User: An arginine on my target's surface meets four side chains of an 86-residue minibinder. The target is an ArsR family DNA-binding transcriptional regulator from Pseudomonadota.

Target: MTSDGLLQHLPAQALEHIASYFRTLSETTRLRILNVLRAGPCSVGEIAEKVESSPANVSRHLLLLAQQGLVTRESRGNSVFYSVADPSIFALCDLVCNQVAQRWEAHDSQREAFDQARKQAKKRG

Starting binder: GILERLEREAEALIDETVERMRREGRPLTESNVLQAMVDESPDEMDRLIAMEIEIVGRGPASPDAALALAVDLGDYLPARIRRRLQ

Predicted structure:
């Protein structure tokens, strides 16, 4: 048996949970909320200000994020704060961001290499 | 009162969402039903959240302390969805 990928041997129920996890991440407001919480715990009002959305909209998304185990509620005195529960989400996001950045850097590097060659030719002349 | 209305409207939204997803052939899991409620029924979800906030505000303590002792939609809705799907 070769080194099978994690997905090859999962029962259908487990694959559906994984698919649900990715569907939860496939929404820009929820990604913005997670990015805000990367810097530390925030109240619903603070999150709403930073993502420029209503507290009701943020609360709906936090419900779903909490259900997936991505955030937790914490009491601090008389206030409730949300924080990241599963920091592995940021490793996943970083992998995706790195792939996008590599594509953009390849474009920029090709252009910069061309411009450097032109500048070097000019200096010799 | 308002708690009974919240419970009735939450159950109605769960039933409506499950039946819609069944007609569309979508996988009926706790997570999928909650996601559909959040993403596809925002006005109904906003009403439930508003009722939760009003219930918390009736408490003798601050809203945050009452939230620790009152209905929490983040716990309530998943549990009711699971029961509905059994």
């Amino acid at each position: 048996m070769t080194s099978d990928g994690l997905l090859q041997h999962l029962p259908a129920q487990a694959l559906e949970h994984i698919a649900s996890y990715f569907r939860t991440l496939s929404e820009t407001t929820r990604l913005r909320i997670l990015n805000v919480l990367r810097a530390g715990p925030c109240s619903v009002g603070e999150i709403a200000e930073k993502v420029e959305s209503s507290p009701a909209n943020v609360s709906r998304h936090l419900l779903l994020l909490a259900q997936q185990g991505l955030v937790t509620r914490e009491s601090r005195g008389n206030s409730v704060f949300y924080s990241v529960a599963d920091p592995s989400i940021f490793a996943l996001c970083d992998l995706v961001c790195n792939q996008v950045a590599q594509r953009w850097e390849a474009h920029d590097s090709q252009r910069e290499a061309f411009d450097q060659a032109r500048k070097q030719a000019k200096k010799r002349g | 009162g308002i708690l009974e209305r919240l419970e009735r409207e939450a159950e109605a939204l769960i039933d409506e969402t499950v039946e819609r997803m069944r007609r569309e052939g979508r996988p009926l899991t706790e997570s999928n039903v909650l996601q559909a409620m959040v993403d596809e029924s925002p006005d109904e979800m906003d009403r439930l959240i508003a009722m939760e906030i009003e219930i918390v505000g009736r408490g003798p303590a601050s809203p945050d302390a009452a939230l620790a002792l009152a209905v929490d939609l983040g716990d309530y809705l998943p549990a009711r969805i699971r029961r509905r799907l059994q």

What surrounds that arginine?

Reply: Target R60 lies against binder V38, M45 and I49 and forms a salt bridge with binder D46. Nearby, binder D39 pairs with target R30. All structures and outcomes here are model predictions, not measurements. Each design is compared with the incumbent, the best so far.

User: What does P to K at position 78 of the binder do?

Reply: It is expected to help. In helix 4, proline only grazes target Q67, whereas the longer lysine packs against it. Binder D75 also gains a hydrogen bond to Q67. This design becomes the incumbent.

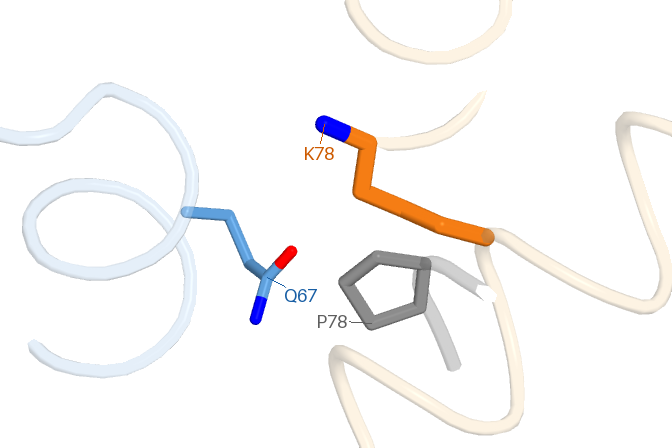
P to K at position 78 near target Q67, with the old side chain gray, the new one orange and target residues blue. Each close-up shows one of several predicted models, with close polar atoms joined by dashes; the text follows the consensus of the predictions, so the two can differ.

User: And M to F at position 45?

Reply: That is predicted to bind far more weakly. Methionine in helix 3 rests on target R60; phenylalanine meets target L63 instead, and binder I49 loses R60 too. The rigid ring probably cannot follow methionine's path.

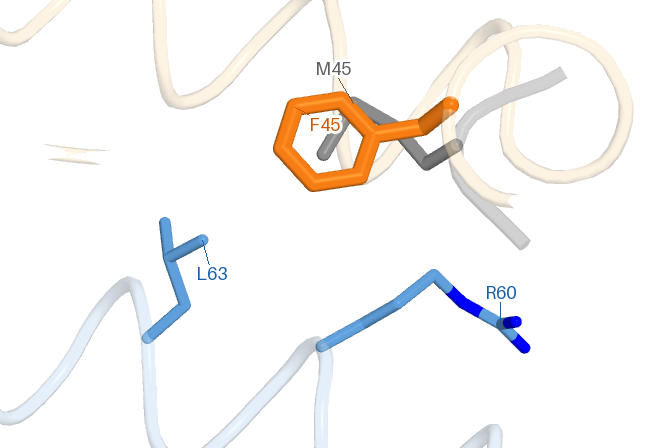
M to F at position 45, with target R60 and L63.

User: L to S at position 34?

Reply: This is computed to be unfavorable. Leucine in helix 2 covers target L63, L64 and Q67. Serine offers only a hydrogen bond to Q67, apparently poor compensation for the lost hydrophobic packing.

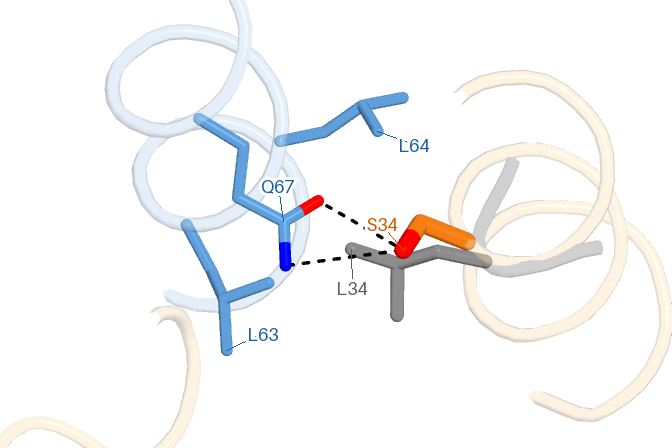
L to S at position 34, with target L63, L64 and Q67.

User: How about D to R at position 39?

Reply: It is expected to hurt badly. The helix 2 aspartate pairs with target R30, and with arginine there the binder has no reliable placement. Repulsion between like charges may contribute.

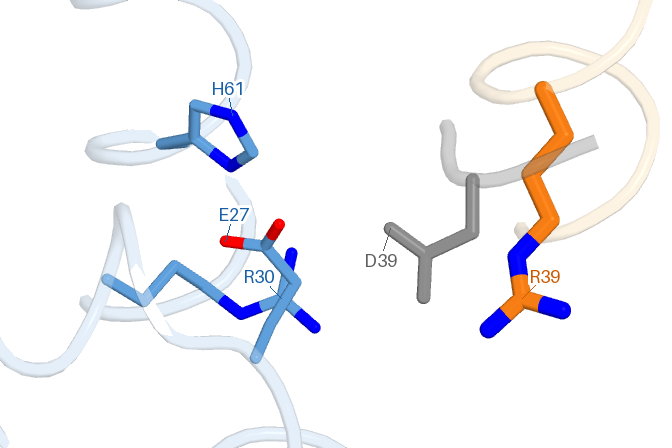
D to R at position 39, with target E27, R30 and H61.

User: D to E at position 75?

Reply: The design is inferior by the score. Aspartate in helix 4 hydrogen-bonds to target Q67, while glutamate makes no lasting contact. The extra carbon may carry the carboxylate out of position.

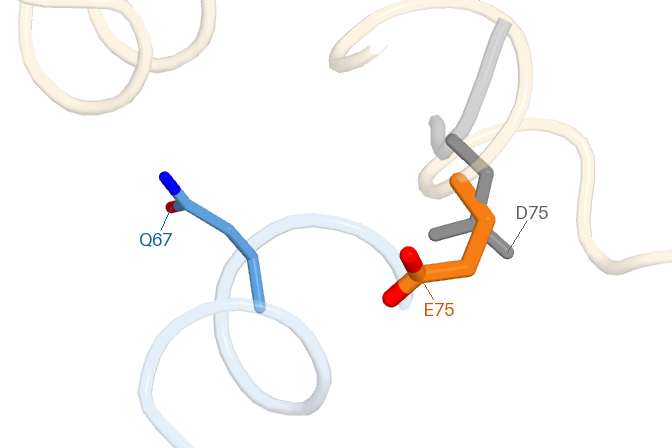
D to E at position 75, with target Q67.

User: What happens with D to F at position 46?

Reply: It is expected to be a much weaker binder. Phenylalanine cannot replace this helix 3 aspartate's salt bridge to target R60, and the predicted arrangement becomes uncertain.

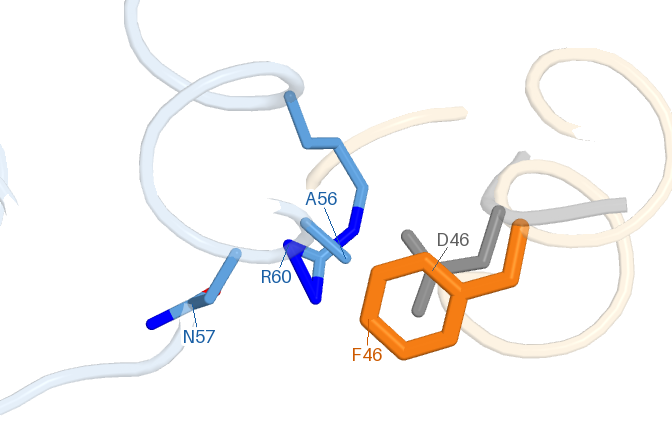
D to F at position 46, laid onto the earlier design's pose, with target A56, N57 and R60.

User: S to Q at position 31?

Reply: This is predicted to bind more tightly. In the incumbent, the helix 2 serine only brushes target S20 and Q68. Glutamine reaches farther, packing against target Q67 and Q68 and hydrogen-bonding to the latter. It joins K78 in the new incumbent.

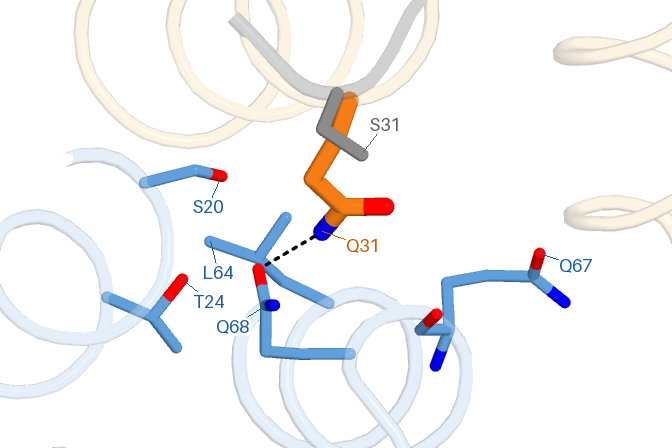
S to Q at position 31, with target S20, T24, L64, Q67 and Q68.

User: D to W at position 39?

Reply: The mutation is computed to be highly unfavorable. The salt bridge to target R30 goes, and no dependable pose emerges. Tryptophan is neutral, so removing the acid or adding bulk seems damaging even without repulsion.

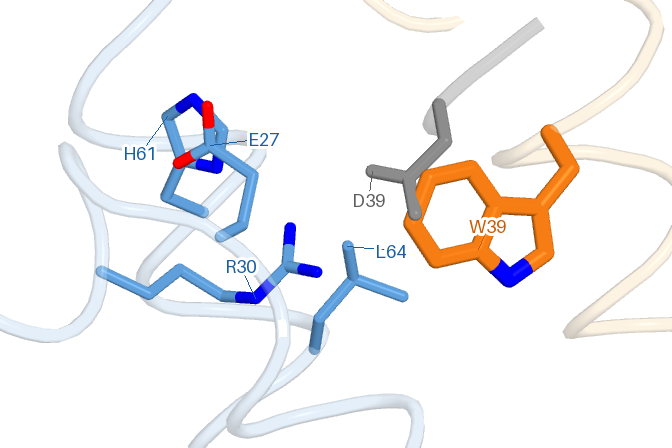
D to W at position 39, with target E27, R30, H61 and L64.

User: And M to E at position 45?

Reply: That is far inferior by the score. Glutamate might seem a natural partner for target R60, yet the binder finds no convincing placement. Methionine probably supplies flexible, nonpolar packing that a charged group cannot.

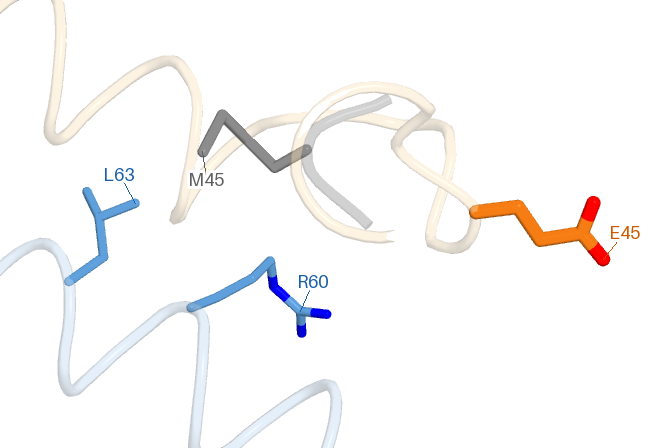
M to E at position 45, laid onto the earlier design's pose, with target R60 and L63.

User: S to A at position 62?

Reply: It is expected to make little difference. Neither side chain holds a contact with the target from this loop, and the incumbent keeps serine.

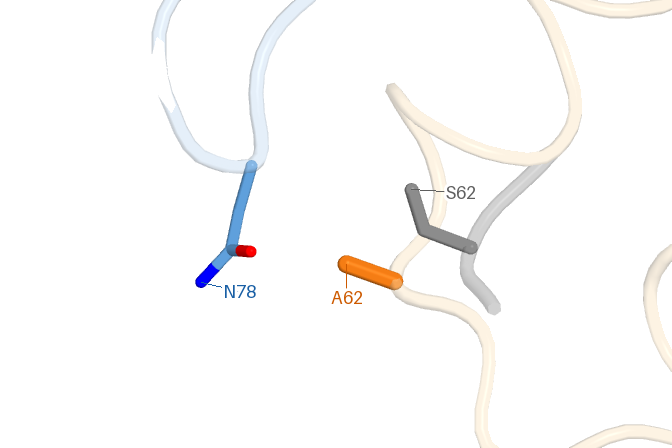
S to A at position 62, with target N78.

User: Q to M at position 31?

Reply: The two are about level by the score. Methionine keeps the packing on target Q67 and Q68 without the hydrogen bond. Reach may therefore matter more than polarity, although contacts elsewhere also change. Q31 stays.

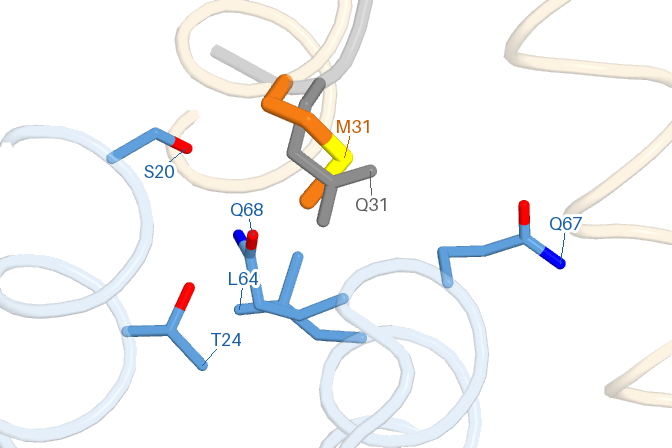
Q to M at position 31, with target S20, T24, L64, Q67 and Q68.

User: D to E at position 46?

Reply: This design is expected to be a stronger binder. Glutamate preserves the salt bridge to target R60 and adds packing on target N57, so the extra length seems to suit this spot. Binder L67 also gains target V44 and P55, while binder Q35 loses hydrogen bonds. The incumbent now includes E46.

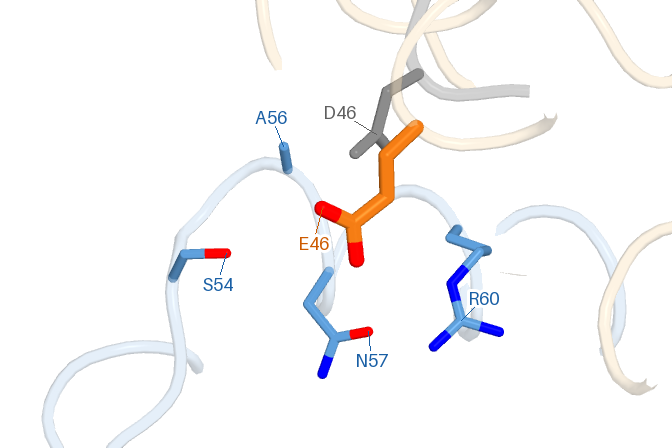
D to E at position 46, with target S54, A56, N57 and R60.

User: Then E to Q at position 46?

Reply: It is predicted to bind much more weakly. The binder takes a different pose, with glutamine at target L95 and Q99 instead of N57 and R60. Since the two side chains are similar in size, the negative charge looks decisive.

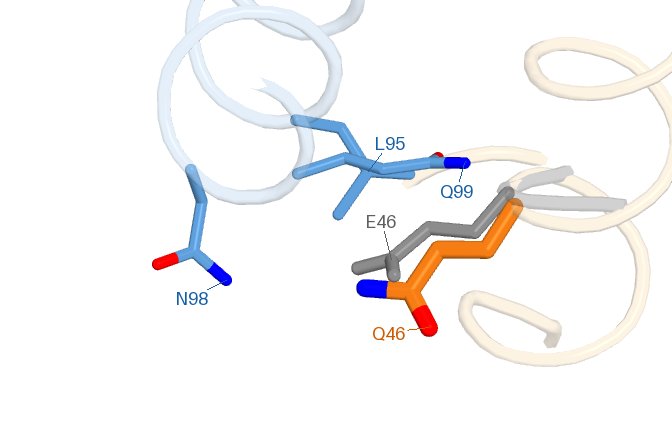
E to Q at position 46, with the old binder laid onto the new pose and target L95, N98 and Q99.

User: D to E at position 39?

Reply: That is expected to hurt. The salt bridge to target R30 survives, but binder Q31 loses its packing on target Q67. The longer acid may nudge helix 2, though the contacts do not settle this.

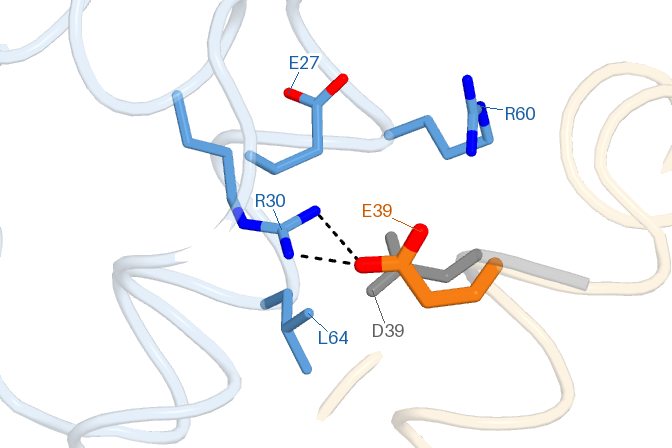
D to E at position 39, with target E27, R30, R60 and L64.

User: What about I to Y at position 49?

Reply: It is computed to be very unfavorable. Isoleucine in helix 3 touches target S59 and R60; tyrosine keeps only S59. Binder L67 and A68 also lose backbone hydrogen bonds to target S59, R73 and Y82, suggesting that the ring disturbs how helix 4 sits.

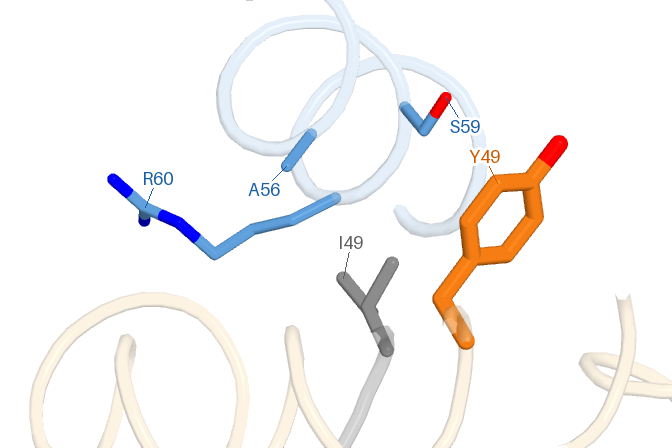
I to Y at position 49, with target A56, S59 and R60.

User: D to R at position 39, now with Q31 and E46 present?

Reply: Again, it is expected to be a far weaker binder. The pairing with target R30 disappears and the placement is unreliable, despite those two mutations.

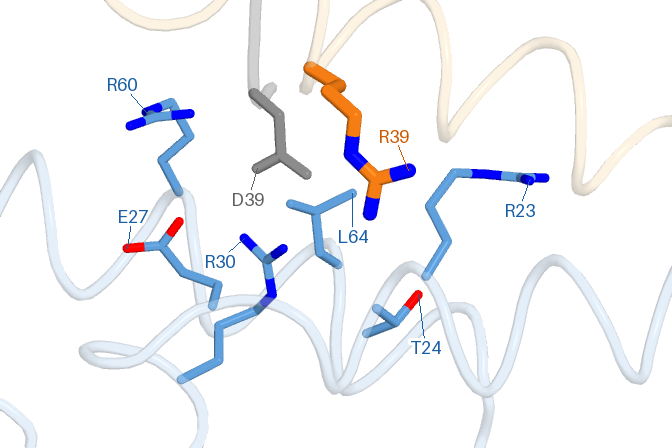
D to R at position 39, with target R23, T24, E27, R30, R60 and L64.

User: D to V at position 39?

Reply: This is expected to hurt greatly. Valine gives up target R30 and only skims target R60 and L64. The pose shifts, and binder Q31, L34 and E46 each lose a contact. Valine is small and neutral, so the missing carboxylate is the likely cause.

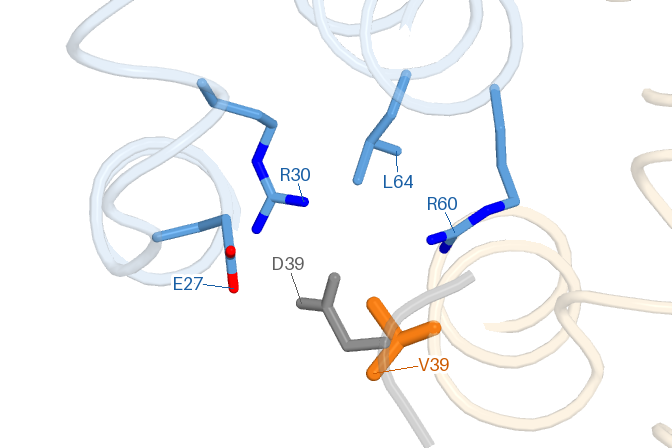
D to V at position 39, with target E27, R30, R60 and L64.

User: Which design is best overall?

Reply: The one combining P to K at position 78, S to Q at position 31 and D to E at position 46. It is far superior to the start by the score, and its interface is predicted with confidence.

Final binder: GILERLEREAEALIDETVERMRREGRPLTEQNVLQAMVDESPDEMERLIAMEIEIVGRGPASPDAALALAVDLGDYLKARIRRRLQ

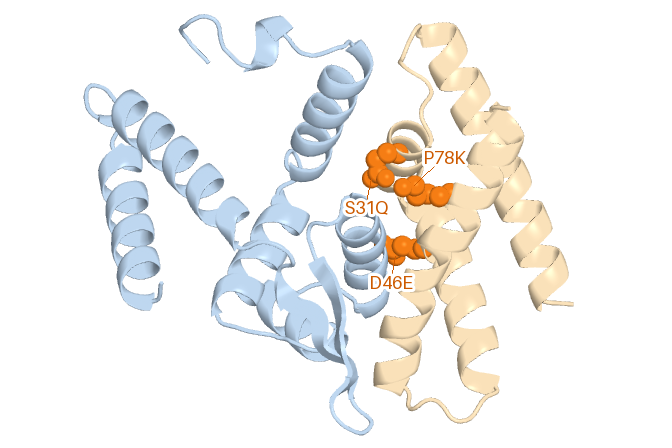
The final complex, with the target pale blue, the binder pale orange and side chains that differ from the start as orange spheres.

User: What does this target want from a binder?

Reply: The predictions favor two acids facing two target arginines: aspartate at binder position 39 for R30, and glutamate, ahead of aspartate, at 46 for R60. They also favor nonpolar, nonaromatic packing, with binder M45 and I49 against target R60 and binder L34 over target L63 and L64. Around target Q67 and Q68, they prefer glutamine or methionine at 31, aspartate at 75 and lysine at 78.

They argue against removing either arginine's acidic partner, lengthening the acid at 39 or 75, putting rings at 45 or 49, adding a negative charge at 45, and shrinking L34 to serine.